The target is a lipid-binding hydrolase from Sphingobacterium, or possibly one domain of it.

Target sequence: MAVGFYSCKKDEVGGTATRDTAGEWYVIADAVKADGSLVTKDVRKLGHFKIGTYNTVQNTSDKMWVDDYNNFWKFKGKVDLDLANMSFSGKNIQNASTRGDAKITFDITNGKVLKGVGRYPNGTVADSIVFEVKFSNDNPVGYDHYRISGVRYSGLEDND

Starting binder sequence: GKVTVKDIAQKNLREYIPILNVEPEPDDDFDESYLIEARVLRDPKTGEILSMKQIDNDDNEIKDPKLREKISKAVYEALRKVPR

Co-folded model of the target and the binder:
Amino acid sequence: MAVGFYSCKKDEVGGTATRDTAGEWYVIADAVKADGSLVTKDVRKLGHFKIGTYNTVQNTSDKMWVDDYNNFWKFKGKVDLDLANMSFSGKNIQNASTRGDAKITFDITNGKVLKGVGRYPNGTVADSIVFEVKFSNDNPVGYDHYRISGVRYSGLEDND
Amino acid sequence: GKVTVKDIAQKNLREYIPILNVEPEPDDDFDESYLIEARVLRDPKTGEILSMKQIDNDDNEIKDPKLREKISKAVYEALRKVPR
Repeated sequence: MAVGFYSCKKDEVGGTATRDTAGEWYVIADAVKADGSLVTKDVRKLGHFKIGTYNTVQNTSDKMWVDDYNNFWKFKGKVDLDLANMSFSGKNIQNASTRGDAKITFDITNGKVLKGVGRYPNGTVADSIVFEVKFSNDNPVGYDHYRISGVRYSGLEDND
Repeated sequence: GKVTVKDIAQKNLREYIPILNVEPEPDDDFDESYLIEARVLRDPKTGEILSMKQIDNDDNEIKDPKLREKISKAVYEALRKVPR
């Protein structure tokens, strides 16, 4: 009865507890003030870059890894996940990146995955991700922290 | 160096990313701990480790046989405790 009424994410090939919020994302990094207002779009002119979200080895719905694939600040760490609301955050997250500075911490706030809210350049529907991040080793002038935002990476050239 | 598994991430039902700390020992030629990762493919039905790639903190594959063995032992022990 219960199996027939909702999709069990663990039954699908490649499925994990955090499948709905896990993925690869094509994002841009903006500098923002403490109130979230934009200071600089596309910091360092990095353009779009790929990041990943994926589950812990415990395969629980309350934790998720966020990993910039060394494309921005070289950070990787675990956030608290509210899977029902598709939101995530963490404070004093210890950096676990092998290429980054493992001694730093970072805060992630206002993390959210929104299914079907985004658009690819060709107009088709995409899931979107957004979060704010602040690094213990940043020394910001004229901004407070960063906002990372973009859409689920499809792997199709026309959707990038 | 002394090798311990610090944490393990799981990308999907088959792929695991152990994160390891390598601490200097008295005979070593380095003086600060560093992180490395492994990329492990595991059979979701049997739990068997099908392949392992060991990556240093410069994104190069680790070649030192003694270090590779320590990493393998640490990863196998840690993953044995992970449910299939």

All structures and outcomes here are computed predictions, not measurements, and real binding may differ.

The first variant carries D59A, in a binder loop where the aspartate rests against the target's R99. The edit is computed to be favorable, and this variant replaces the starting design as the reference, the design on which new edits are made and judged. Alanine keeps the contact with R99. The aspartate forms no salt bridge with that arginine, so its carboxylate may be bulk that the loop does better without.

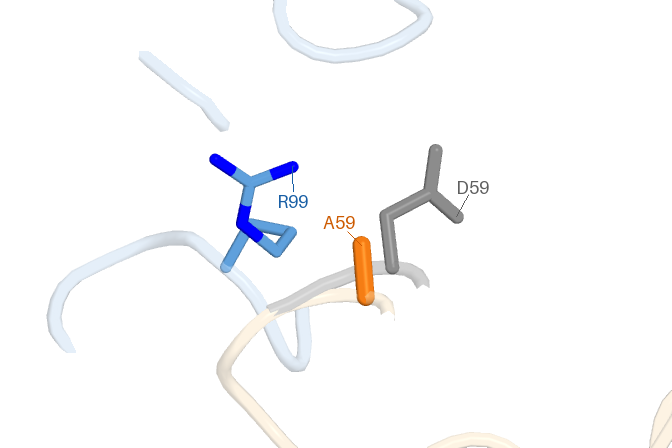
D59A beside the target's R99, with the old side chain in gray, the new one in orange and the target residue in blue. Each close-up shows one of several predicted models, with close polar atoms joined by dashes; a bond that most other predictions lack is treated as absent in the text.

In the same loop, D58K reverses the charge of an aspartate that only grazes the target's R99. The modelled interface deteriorates sharply, and the binder can no longer be placed with confidence. Lysine may be repelled by the arginine, or the loop may need the aspartate to hold its shape.

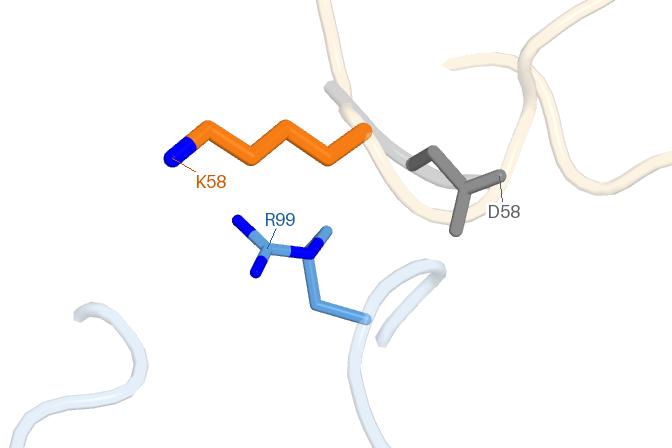
D58K laid onto the reference pose, near the target's R99.

A9M lengthens a side chain on the binder's first strand, where alanine sits against the target's Y54 and W65. This edit is computed to be strongly unfavorable. No reliable pose emerges, so the cause is uncertain, but a methyl group may fit closely against these two rings in a way that a long, flexible methionine cannot reproduce.

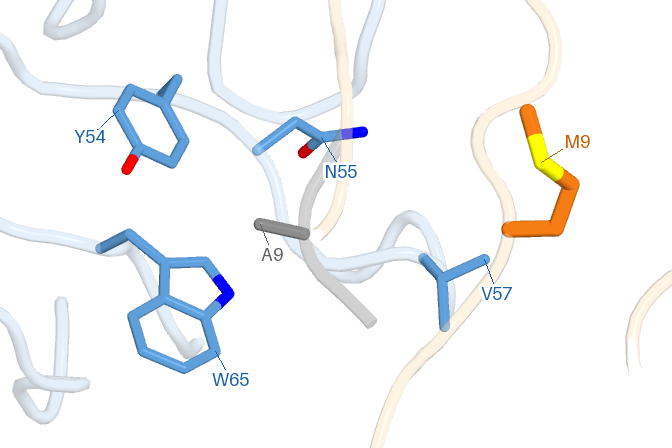
A9M superimposed on the reference pose, with target residues Y54, N55, V57 and W65.

D58Y puts a neutral aromatic ring in place of the loop aspartate at the edge of the target's R99. The result is a large deterioration of the modelled interface, with no dependable placement of the binder. Since tyrosine carries no positive charge, repulsion alone cannot explain both edits at this position. Their shared cost is more likely the loss of the short, acidic side chain.

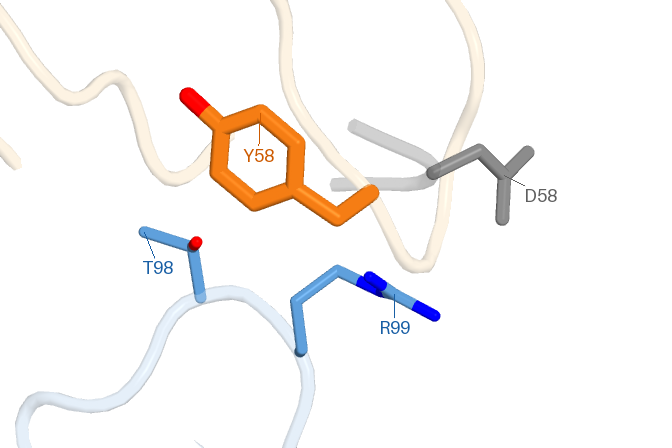
D58Y laid onto the reference pose, alongside the target's T98 and R99.

On the first strand, D7E adds one methylene to an aspartate that lies against the target's W65 and forms a salt bridge with its K78. The modelled interface deteriorates severely, and the binding mode becomes uncertain. The charge is unchanged, which suggests that reach matters: aspartate may be just long enough to meet the lysine while staying against the tryptophan.

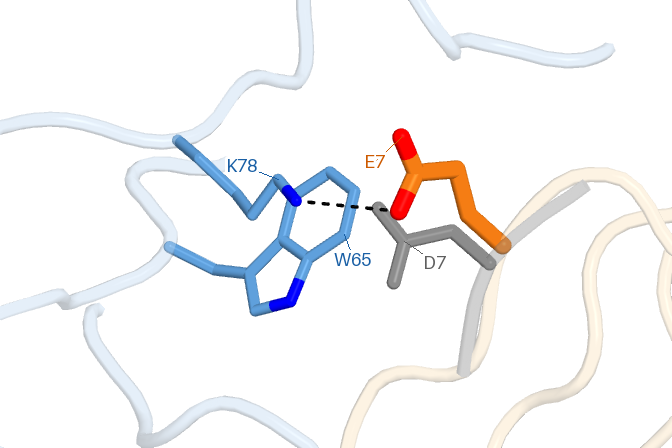
D7E with the target's W65 and K78.

I36R introduces a long, charged side chain on the binder's third strand, where isoleucine makes only glancing contact with the target's T98. The edit is computed to be highly unfavorable and leaves no well-defined complex. So slight a contact does not explain the result. Isoleucine may instead support the binder's own fold, next to the interface residues L35 and E37.

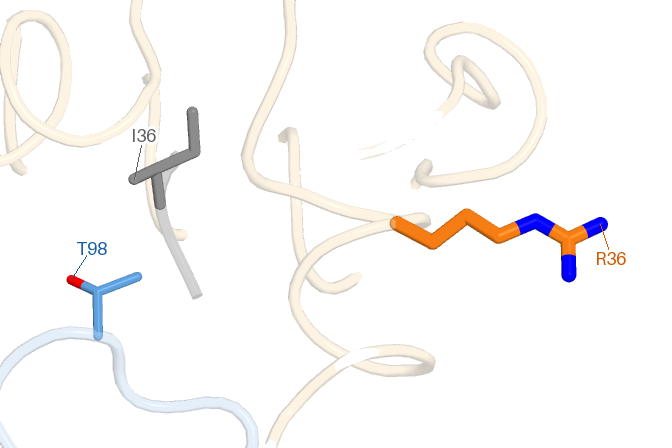
I36R placed on the reference pose, near the target's T98.

A9S adds a hydroxyl to the binder alanine that meets the target's Y54 and W65. Here the modelled interface deteriorates greatly, and the binder finds no convincing position. Serine is only a little larger than alanine, so polarity is the likelier cause. A hydroxyl against these rings may give up water without gaining a hydrogen-bond partner.

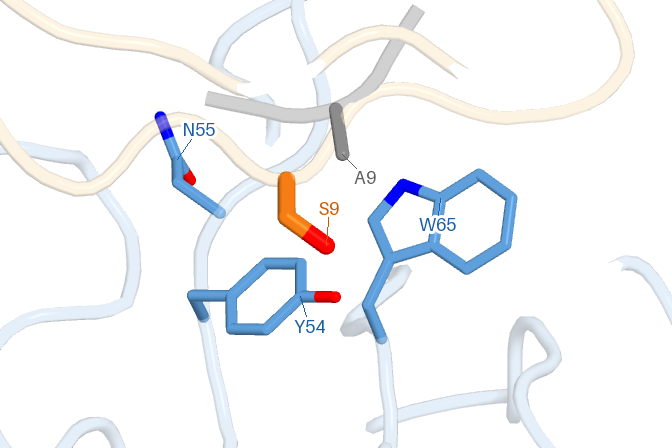
A9S overlaid on the reference pose, with target residues Y54, N55 and W65.

With A9V, the same methyl group facing the target's Y54 and W65 becomes a branched hydrocarbon. The change is computed to be very unfavorable, and no trustworthy pose results. Valine is hydrophobic and generally suits strands, so those properties are apparently not enough. Its branching close to the backbone may hold the binder's strand away from the target.

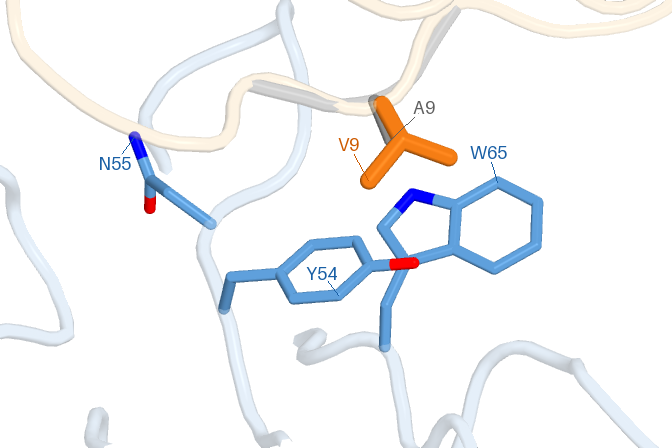
A9V laid onto the reference pose, facing the target's Y54, N55 and W65.

I8N makes a first-strand residue polar. The isoleucine packs against the target's V57 and also pairs with it through a backbone hydrogen bond. The modelled interface deteriorates steeply, to the point that new contacts cannot be assigned. Asparagine could in principle make the same backbone bond, so the loss probably comes from its poorer hydrophobic packing and weaker preference for strands.

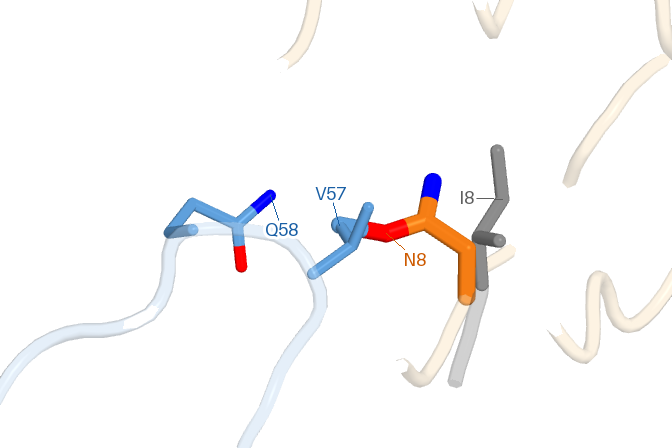
I8N next to the target's V57 and Q58.

Farther along that strand, K11I replaces a lysine that lies against the target's Y54. It is computed to be strongly unfavorable, with the binder's placement left in doubt. Lysine can lay its flexible chain along an aromatic ring while its amine reaches water or a polar partner. The shorter, branched isoleucine probably cannot fill that dual role.

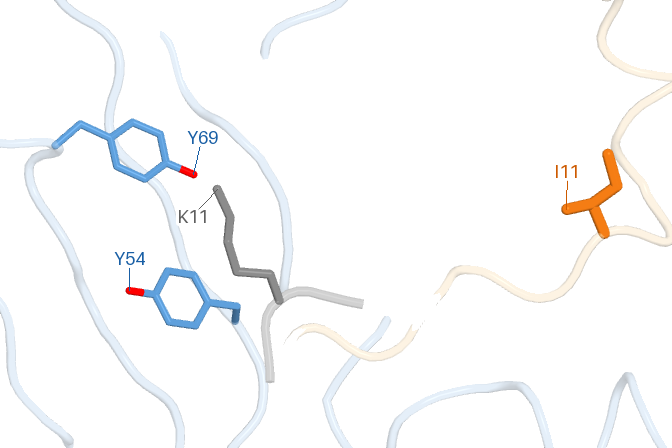
K11I superimposed on the reference pose, with the target's Y54 and Y69.

A59Y places a large ring at the loop position where alanine contacts the target's R99. The modelled interface deteriorates markedly. Tyrosine still packs against R99, but the binder shifts, and its L13 loses contact with the target's G14. Making room for the ring seems to disturb the fit well beyond the edited loop.

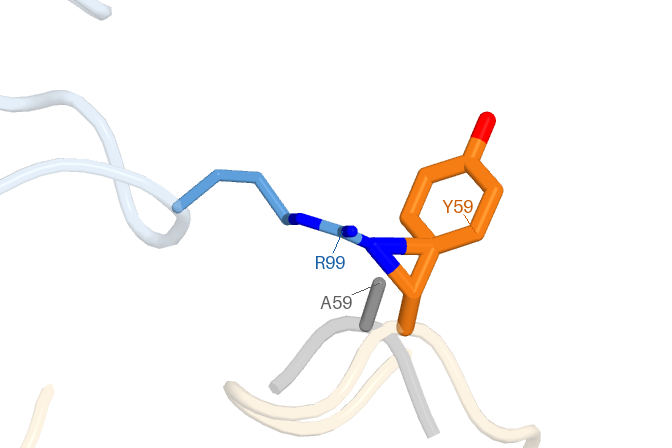
A59Y beside the target's R99.

I36T keeps a branched side chain on the third strand but makes it smaller and more polar than the isoleucine that brushes the target's T98. The edit is computed to be very unfavorable, and the complex has no reliable arrangement. Target contacts again offer little explanation. Together with I36R, this suggests that the binder needs hydrophobic bulk here for its own structure.

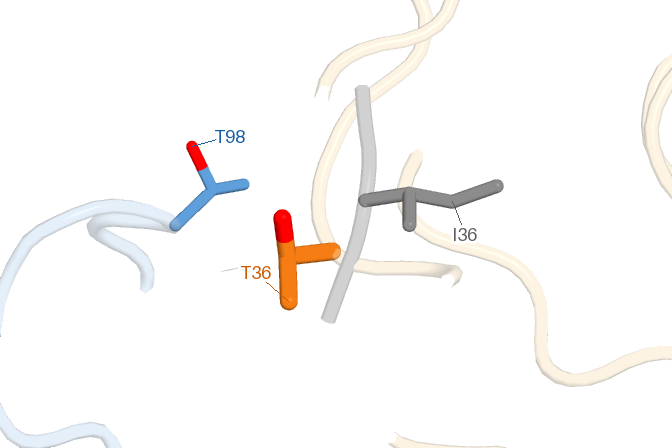
I36T overlaid on the reference pose, near the target's T98.

A59G removes the methyl group that rests on the target's R99. The modelled interface improves greatly, and this variant becomes the reference, carrying G59 forward. Glycine hardly touches R99, and the binder's L13 loses its contact with the target's G14, so these contact changes do not explain the gain. The preference for glycine over alanine, and for alanine over aspartate and tyrosine, suggests that a side chain here gets in the way, or that the loop favors a backbone conformation most accessible to glycine.

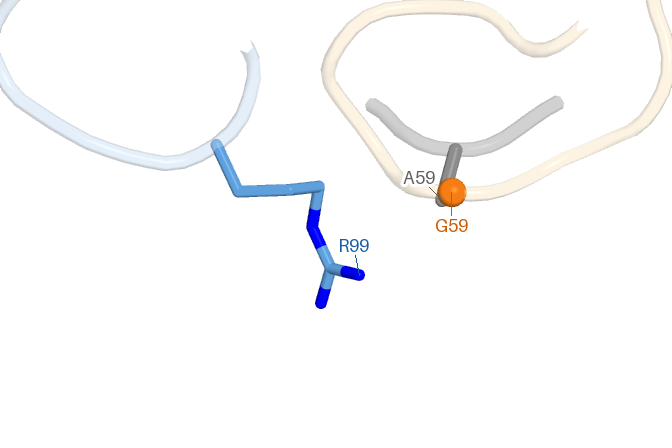
A59G with the target's R99.

At the binder's C-terminus, R84W replaces an arginine that has no consistent contact with the target. The modelled interface is essentially unchanged, and the reference keeps R84. Tryptophan just reaches the target's K9 and K10, probably too loosely for its large ring to bury useful surface.

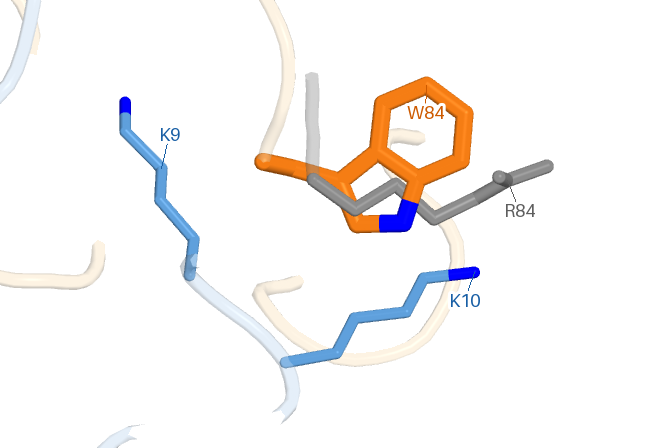
R84W near the target's K9 and K10.

A9Y sets an aromatic side chain where the binder's alanine packs against the target's Y54 and W65. The edit is computed to be unfavorable. Tyrosine retains both contacts and also packs against the target's K76 and hydrogen-bonds to it, but these additions apparently do not repay the loss of alanine's close fit. The penalty is smaller than for methionine, serine or valine, although those edits were made without G59 and are not directly comparable.

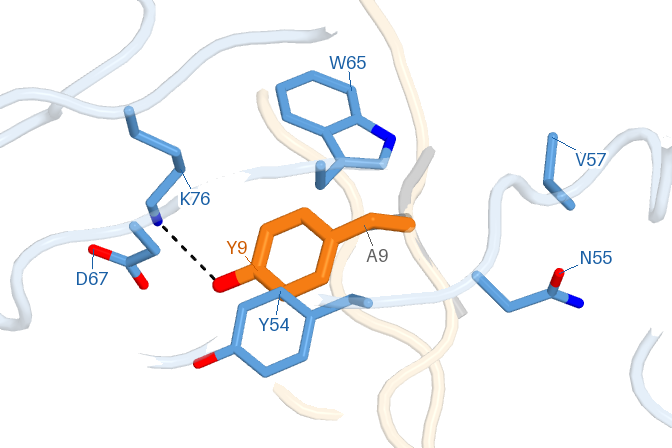
A9Y among target residues Y54, N55, V57, W65, D67 and K76.

On the third strand, E37A trims a glutamate that forms a salt bridge with the target's K76 and lies against its T98. A large deterioration of the modelled interface follows. Alanine loses the salt bridge and only skims T98. The binder's L35 also comes away from T98, while its L13 regains the target's G14. The glutamate likely anchors this strand through both charge and packing, and the edit does not separate the two.

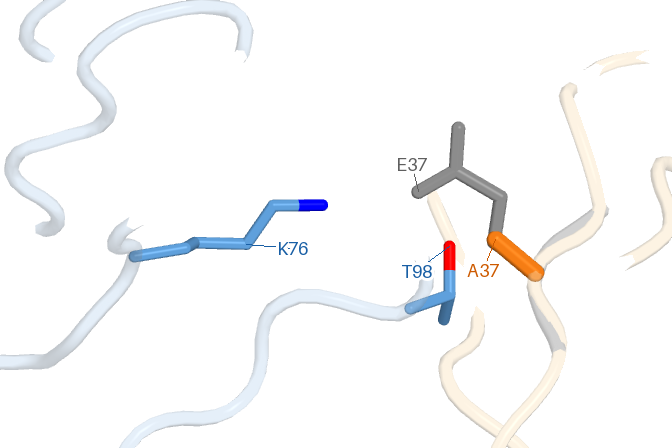
E37A with the target's K76 and T98.

E32D shortens a binder loop glutamate that forms a salt bridge with the target's K103. This edit is computed to be roughly neutral, so E32 stays in the reference. Aspartate makes no lasting contact with the target, which implies that the salt bridge contributes little, as is common for charge pairs between flexible loops.

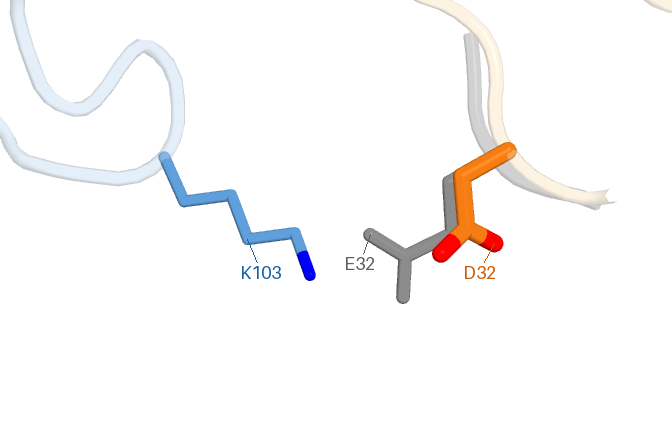
E32D and the target's K103.

D56G removes the side chain of a binder loop aspartate that lightly touches the target's R99. The modelled interface deteriorates sharply, and the edit is not kept. Glycine has no persistent target contact, but losing so faint a touch hardly accounts for the outcome. Aspartates often stabilize turns by hydrogen-bonding to the nearby backbone, and D56 may organize this loop in that way.

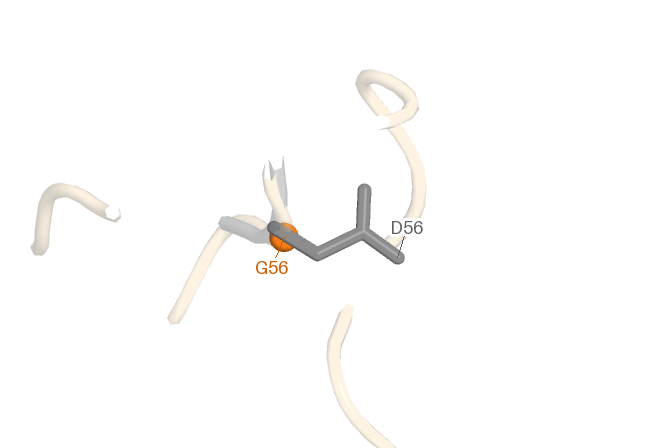
D56G in its binder loop, with no target residue close enough to be drawn.

The best design overall is the A59G variant, which differs from the starting binder only by D59G. Its modelled interface is greatly improved over the start and is predicted with confidence.

Final binder sequence: GKVTVKDIAQKNLREYIPILNVEPEPDDDFDESYLIEARVLRDPKTGEILSMKQIDNDGNEIKDPKLREKISKAVYEALRKVPR

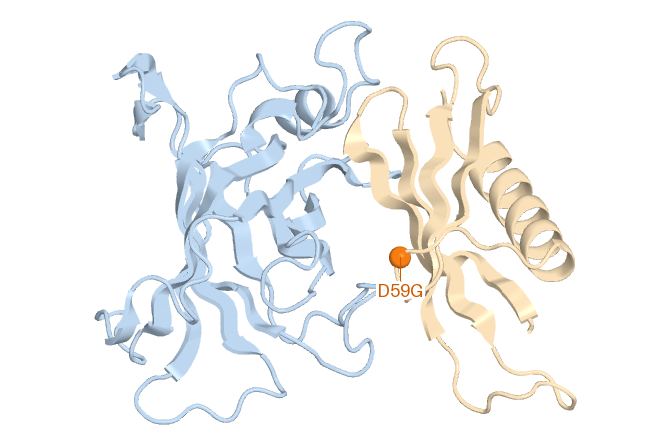
The whole final complex, with the target in pale blue, the binder in pale orange and the D59G site marked by orange spheres.

Against this target, the predictions favor a binder whose first strand pairs with the target backbone, through I8 to the target's V57 and Q10 to its N55. Along that strand, they favor a short acid at position 7 for the target's W65 and K78, a branched hydrophobic residue at 8 for V57, and alanine at 9 against Y54 and W65. Lysine is preferred at 11, where it packs against the target's Y54 and, in the final design, hydrogen-bonds to its Y69. On the third strand, glutamate is favored at 37 to engage the target's K76 and T98.

Mostly hydrophobic binder residues complete the modelled interface, though no variant tests them. L13 meets the target's K10, G15 and T16, while Y16 and V82 cover its V57. I19 lies against the target's W65, and L35 against its A96, T98 and A102. Near the target's T98 and R99, the predictions favor glycine at binder position 59, aspartates at 56 and 58, and isoleucine at 36, perhaps more for the shape they give the binder than for direct contact. Binder positions 32 and 84 tolerate the edits tried without benefiting from them.

The predictions argue against changing the length, branching or polarity of the tested first-strand side chains, removing the acid at 37, or adding bulk at 59. They also caution against treating a residue as free to change because it scarcely touches the target, or expecting an extra contact to improve the interface by itself.